# Nanobody swaps against a Bacteroidota nucleotidyltransferase domain protein

The target is a polymerase beta nucleotidyltransferase domain-containing protein from Bacteroidota.

Target sequence, possibly a single domain: MSIAISKYKKRLDAIFRRHKVQRAYLFGSSLRKDFNKNSDLDFLIKFHDSLKDPVEKGEMWWNLHDSLRDLFRREVDLITENSLKNPYFIEELEENKKLIYGS

Starting nanobody, numbered sequentially along the chain: EVQLVESGGGLVQPGGSLRLSCAASGFTKPYLLNIGWVRRAPGKGEELVARYNSNIDITYYADSVKGRFTISADISKNTAYLQMNSLRVEDTAVYYCARFKPLSGGGIIFDIWGQGTLVTVSS

Structure prediction before any mutation:
Amino acid sequence: MSIAISKYKKRLDAIFRRHKVQRAYLFGSSLRKDFNKNSDLDFLIKFHDSLKDPVEKGEMWWNLHDSLRDLFRREVDLITENSLKNPYFIEELEENKKLIYGS
Amino acid sequence: EVQLVESGGGLVQPGGSLRLSCAASGFTKPYLLNIGWVRRAPGKGEELVARYNSNIDITYYADSVKGRFTISADISKNTAYLQMNSLRVEDTAVYYCARFKPLSGGGIIFDIWGQGTLVTVSS
């Protein structure tokens, strides 16, 4: 059973837009049949290119993480596209992620 | 279930270098290696020396170690490192690695700790 993102769509879009997110994906157990109320939500995001300062990016990331935890009432794993270094994990993500915001 | 094991501590002369390792096991998500290094010297409180947020590839360093210490991670090996150069006597401490998580409101919590490794810089 996967999470029904559609019921959160409007609030989630506002959160991503407010935090300068260009695009966001879900991945991991949230897209699988073993998803349950105790499962983490795994998000992969790209911030807009205008957000270049590491201090500002760090603040935006923490605030976004808090907002997503508050919205979904569960633990959230939030990673950025530019932090991905493992080519095998990157390949796995390309086959197992779902775009939920932006392009 | 998640365990952190430090290694690489020892005795070194002032001006020398050491590399500490923090090997993590029991992780189900190898891309999530959010590790901080905290040191405790005799008669002093704990000092956060460095941390690495692997989720966004961003580092923090305490002012006392900037330019001398470098934190890094090998995500494929679930291992974080602290390269310590130009060591001083005042760097003598037990160094702990710890996993951190963000808190609501912008703070962090260290929820899993290693056993510590002693670094002694002889005068």

All structures and outcomes here come from computation, and none has been measured in an experiment.

## Ile56Val

What does Ile56Val do in the binder's CDR2? The mutant ranks worse than the starting parent sequence. Ile56 rests against the target's Trp61 and Thr80. Valine, one carbon smaller, may fill that space less well, though the mutant's placement is uncertain.

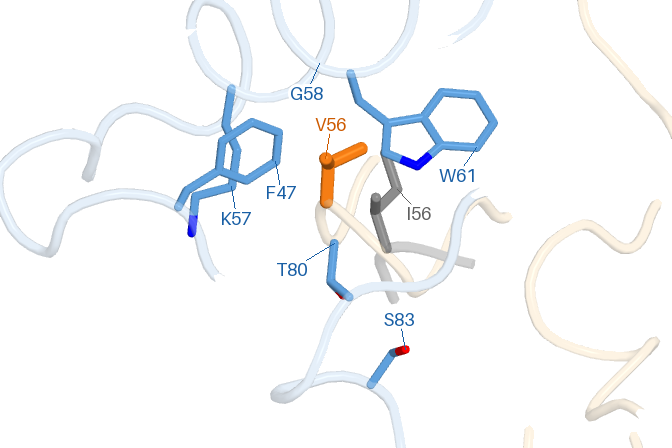
Ile56Val near target Trp61 and Thr80, with the old side chain gray, the new one orange and target residues blue. These views use one predicted model apiece and draw its polar contacts as dashes; the text follows the consensus of the predictions, so the two can differ.

## Pro102Gly

How does Pro102Gly fare in CDR3? It is expected to be a much weaker binder. Pro102 lies against Trp61, Trp62 and His65 on a target helix. The mutant has no reliable model, but glycine probably costs both the ring's packing and its stiffness.

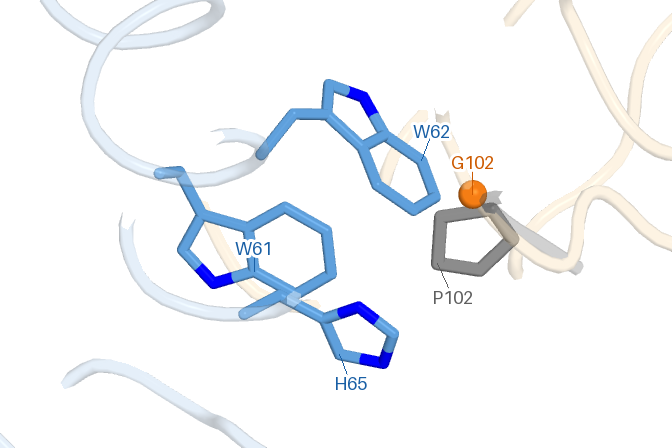
Pro102Gly beside target Trp61, Trp62 and His65.

## Tyr31Val

What follows from Tyr31Val in CDR1? It ranks far worse. Tyr31 covers the target's hydrophobic Phe27, Ile79 and Phe89. Valine is presumably too short to span them, although this complex cannot be modelled with confidence.

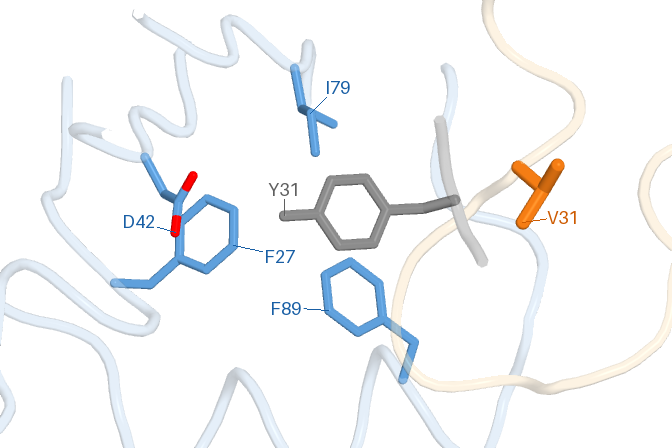
Tyr31Val with target Phe27, Ile79 and Phe89.

## Asn55Asp

Where does Asn55Asp, in CDR2, rank? Far below the parent sequence. Asn55 sits against target Trp61, Leu78 and Ile79. Its side chain hydrogen-bonds to the Leu78 backbone, and its own backbone bonds to target Thr80 and Ser83. Aspartate lacks the amide donor and would bring charge into a largely nonpolar spot, a plausible explanation, though the mutant's contacts are uncertain.

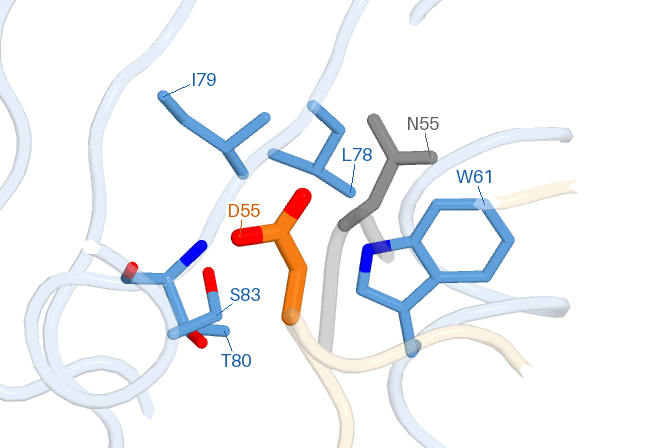
Asn55Asp, overlaid on the parent's pose, with target Trp61, Leu78, Ile79, Thr80 and Ser83.

## Asn53Leu

What happens with Asn53Leu, also in CDR2? The mutant ranks far better and becomes the parent sequence. Asn53 only grazes target Trp61, whereas leucine settles against both Trp61 and Trp62, whose broad rings likely suit a nonpolar partner. Elsewhere, binder Pro30 gains contact with target Phe89, while binder Ile108 leaves Trp62.

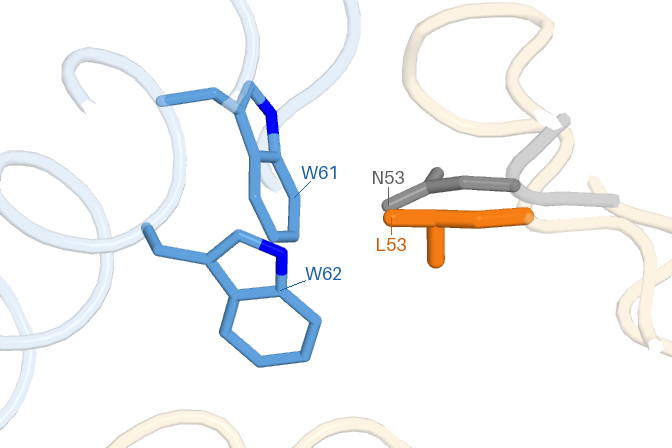
Asn53Leu beside target Trp61 and Trp62.

## Asn55Val

How does Asn55Val compare? A much weaker binder is predicted. Valine keeps the contacts with target Trp61 and Ile79 and the backbone bonds to Thr80 and Ser83, but cannot make the side-chain bond to Leu78. Binder Ser54 also loses its backbone bond to target Ser83. These losses appear to outweigh new contacts from binder Ile75 to target Lys85 and from binder Ile108 to target Trp62.

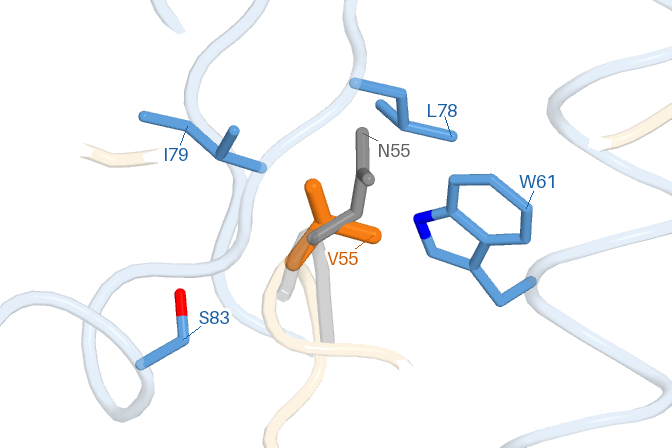
Asn55Val among target Trp61, Leu78, Ile79 and Ser83.

## Arg51Met

What is the effect of Arg51Met in CDR2? The ranking is about level, so the parent sequence stays. Arg51 merely brushes target Trp62, and methionine makes no lasting contact. A new hydrogen bond from binder Tyr60 to Trp62 brings no evident benefit.

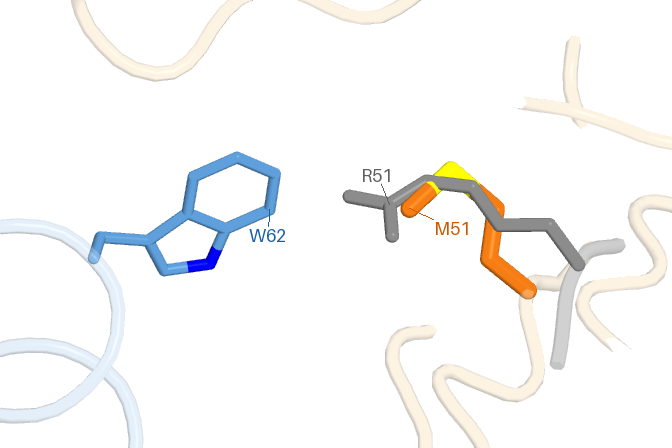
Arg51Met near target Trp62.

## Pro102Gln

How does Pro102Gln turn out? It ranks far worse. In this parent sequence, the proline ring meets target Trp61 and Trp62. The mutant cannot be placed reliably, but the poor showing of both glutamine and glycine suggests a need for proline's compact, rigid shape.

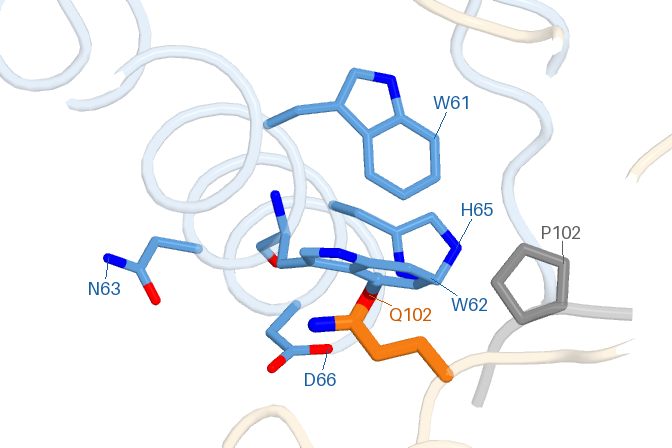
Pro102Gln with target Trp61, Trp62, His65 and Asp66.

## Gly107Pro

What does Gly107Pro do in CDR3? This mutant is expected to bind much more weakly, and its position on the target is unresolved. Gly107 hardly reaches target Trp62, so lost contact explains little. Proline may force an unsuitable bend in the loop.

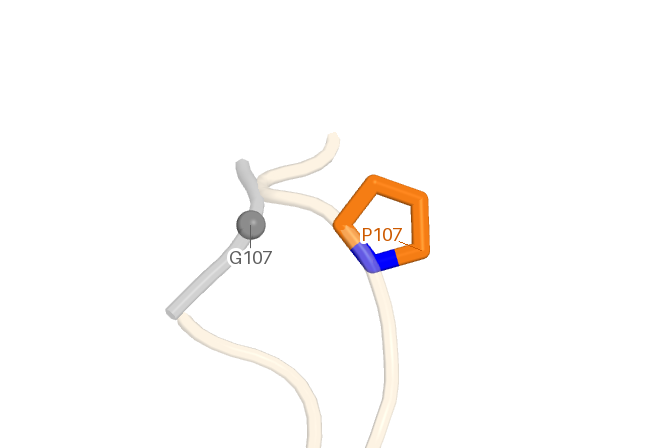
Gly107Pro, with no target residue near enough to draw.

## Gly106Leu

And Gly106Leu, next door? It ranks worse. Gly106 skims target Trp62 and Asp66, while leucine presses against Trp62, as does binder Ile108 again. The added contacts do not explain the drop; perhaps the loop needs glycine's freedom here.

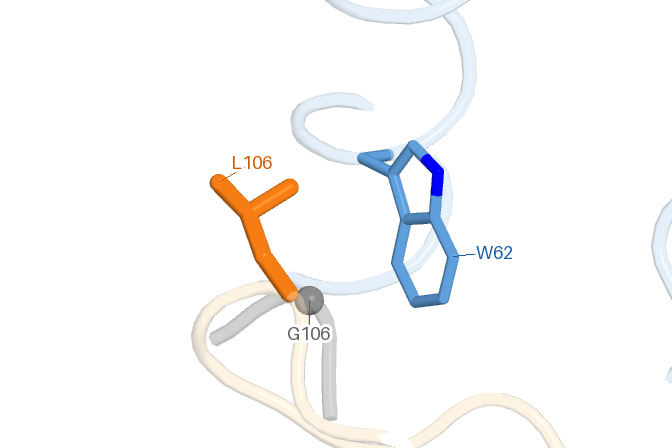
Gly106Leu beside target Trp62.

## Leu53Arg

Where does Leu53Arg land? It ranks far worse, with no trustworthy model of the complex. Leu53 lies against target Trp61 and Trp62. Long, charged arginine probably fits them poorly, consistent with leucine also outranking polar asparagine.

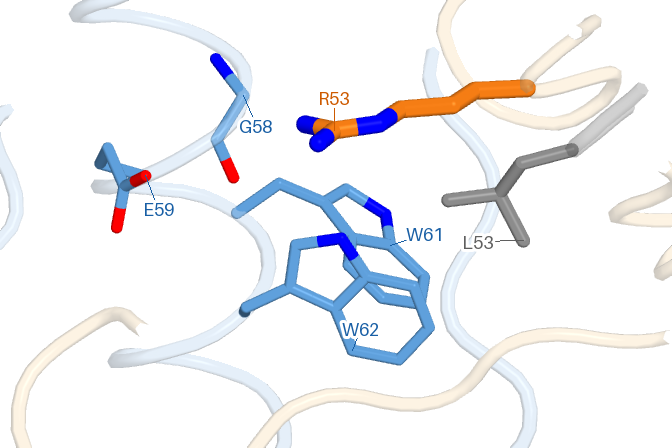
Leu53Arg with target Gly58, Glu59, Trp61 and Trp62.

## Ile56Trp

What comes of Ile56Trp? The prediction is a much weaker binder. Tryptophan may overfill isoleucine's space by target Trp61 and Thr80, though its own contacts are uncertain. Since valine also ranks worse, the site seems selective for size.

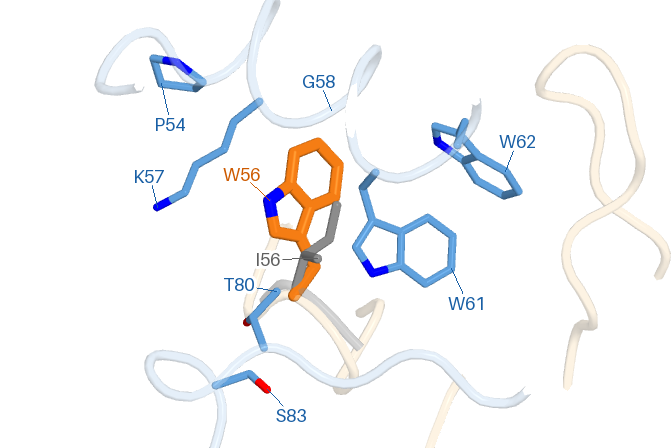
Ile56Trp among target Lys57, Trp61 and Thr80.

## Gly107Arg

How does Gly107Arg fare? It ranks better and is carried forward as the parent sequence. Like glycine, arginine only grazes target Trp62, but neighboring binder Ile108 regains its contact with that ring. The benefit may come through loop shape, although the same contact returns in Gly106Leu, which ranks worse.

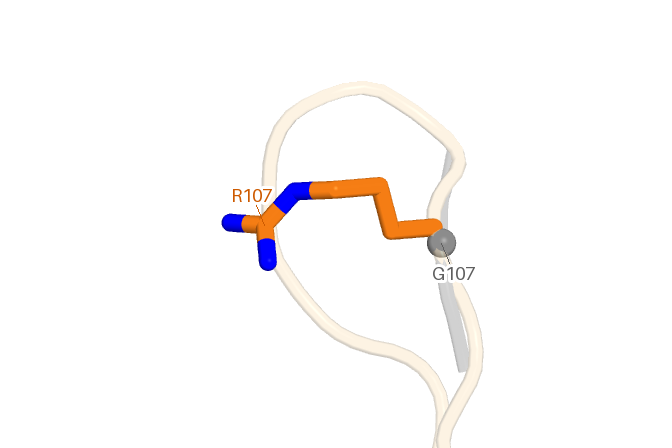
Gly107Arg, with no target residue within drawing range.

## Tyr31Phe

What happens with Tyr31Phe? The mutant ranks about the same, and tyrosine is retained. Phenylalanine keeps the contacts with target Phe27, Ile79 and Phe89 and adds one with Asp77. Alongside the valine result, this suggests that the ring matters more than the hydroxyl.

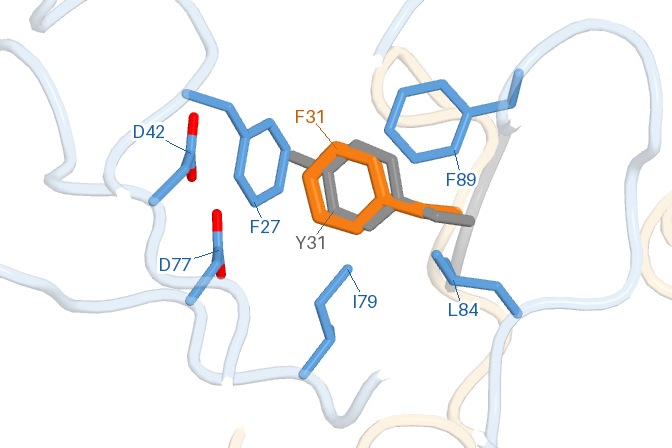
Tyr31Phe with target Phe27, Asp77, Ile79 and Phe89.

## Arg51Ser

Where does Arg51Ser rank? Roughly even with the parent sequence, which is kept. Arginine's glancing contact with target Trp62 disappears, and serine forms no stable replacement. As with methionine, this side chain appears to matter little.

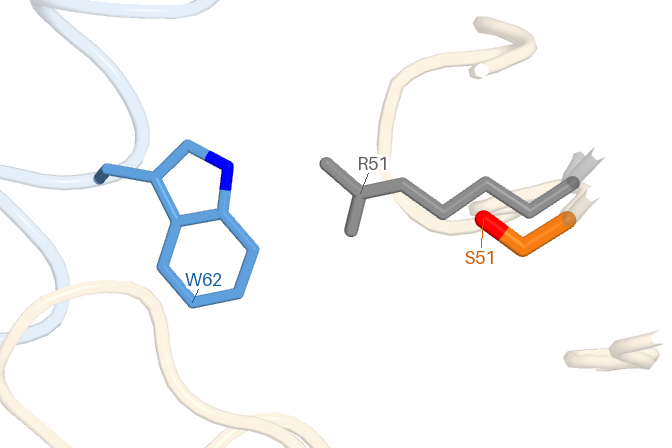
Arg51Ser near target Trp62.

## Asp57Glu

What does Asp57Glu do in CDR2? It is expected to be a weaker binder. Both acids lean on target Ser83 and form a salt bridge with Lys85, and in the mutant binder Ile56 also reaches target Phe47. The contacts leave the decline unexplained, though the longer side chain may cost more to hold in place.

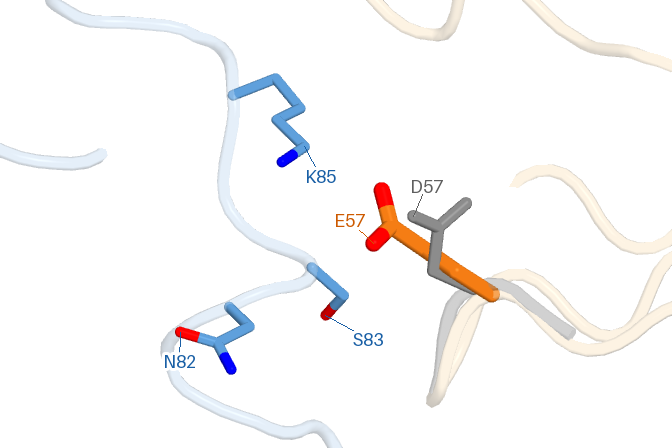
Asp57Glu beside target Asn82, Ser83 and Lys85.

## Arg107Ser

How does Arg107Ser compare? The ranking is essentially unchanged, and arginine stays. Both residues make only faint contact with target Trp62, so positive charge is unlikely to explain arginine's advantage over glycine. Either may steady the loop without imposing proline's constraints.

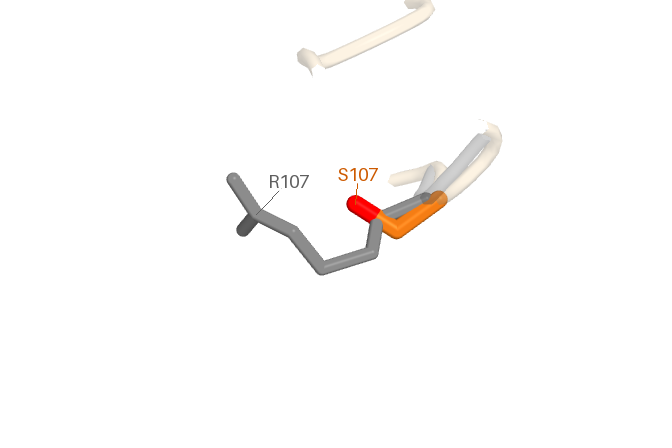
Arg107Ser, with no target residue close enough to show.

## Asn53Leu + Gly107Arg

The best design overall carries Asn53Leu + Gly107Arg. It ranks far better than the start, and its interface is predicted with confidence.

Final sequence: EVQLVESGGGLVQPGGSLRLSCAASGFTKPYLLNIGWVRRAPGKGEELVARYLSNIDITYYADSVKGRFTISADISKNTAYLQMNSLRVEDTAVYYCARFKPLSGGRIIFDIWGQGTLVTVSS

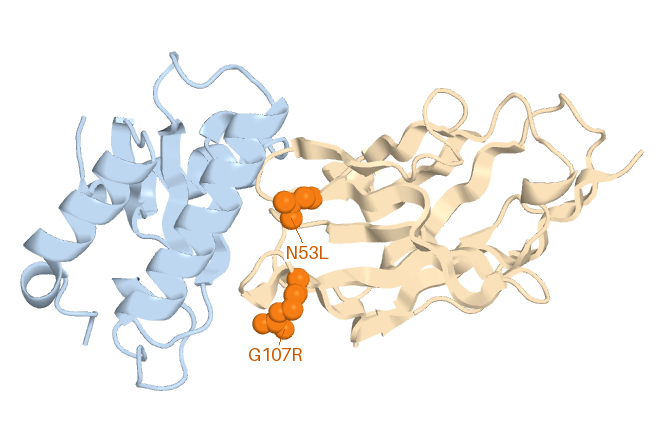
The final complex, with the target pale blue, the binder pale orange and the Asn53Leu + Gly107Arg side chains as orange spheres.

## What this target wants from a binder

The predictions favor nonpolar cover for the target's Trp61 and Trp62: leucine at binder position 53, isoleucine at 56 and proline at 102, with Ile108 alongside. They also favor an aromatic ring, tyrosine or phenylalanine, at binder position 31 against target Phe27, Ile79 and Phe89.

Among polar residues, they prefer binder Asn55, which bonds to the backbone of a target strand at Leu78, and binder Asp57, paired with target Lys85. The final model also links binder Lys29 to target Asp40 and Asp77 by salt bridges, and binder Ser104 and Gly105 to target Arg69 and Asp66 respectively by hydrogen bonds, though no swap tests these.

At the binder's margins, position 51 tolerates arginine, methionine or serine, 106 prefers glycine to leucine, and 107 does about equally well with arginine or serine. The predictions argue against shrinking 31 to valine, placing asparagine or arginine at 53, replacing Asn55 or Pro102, resizing Ile56, lengthening Asp57 and putting proline at 107.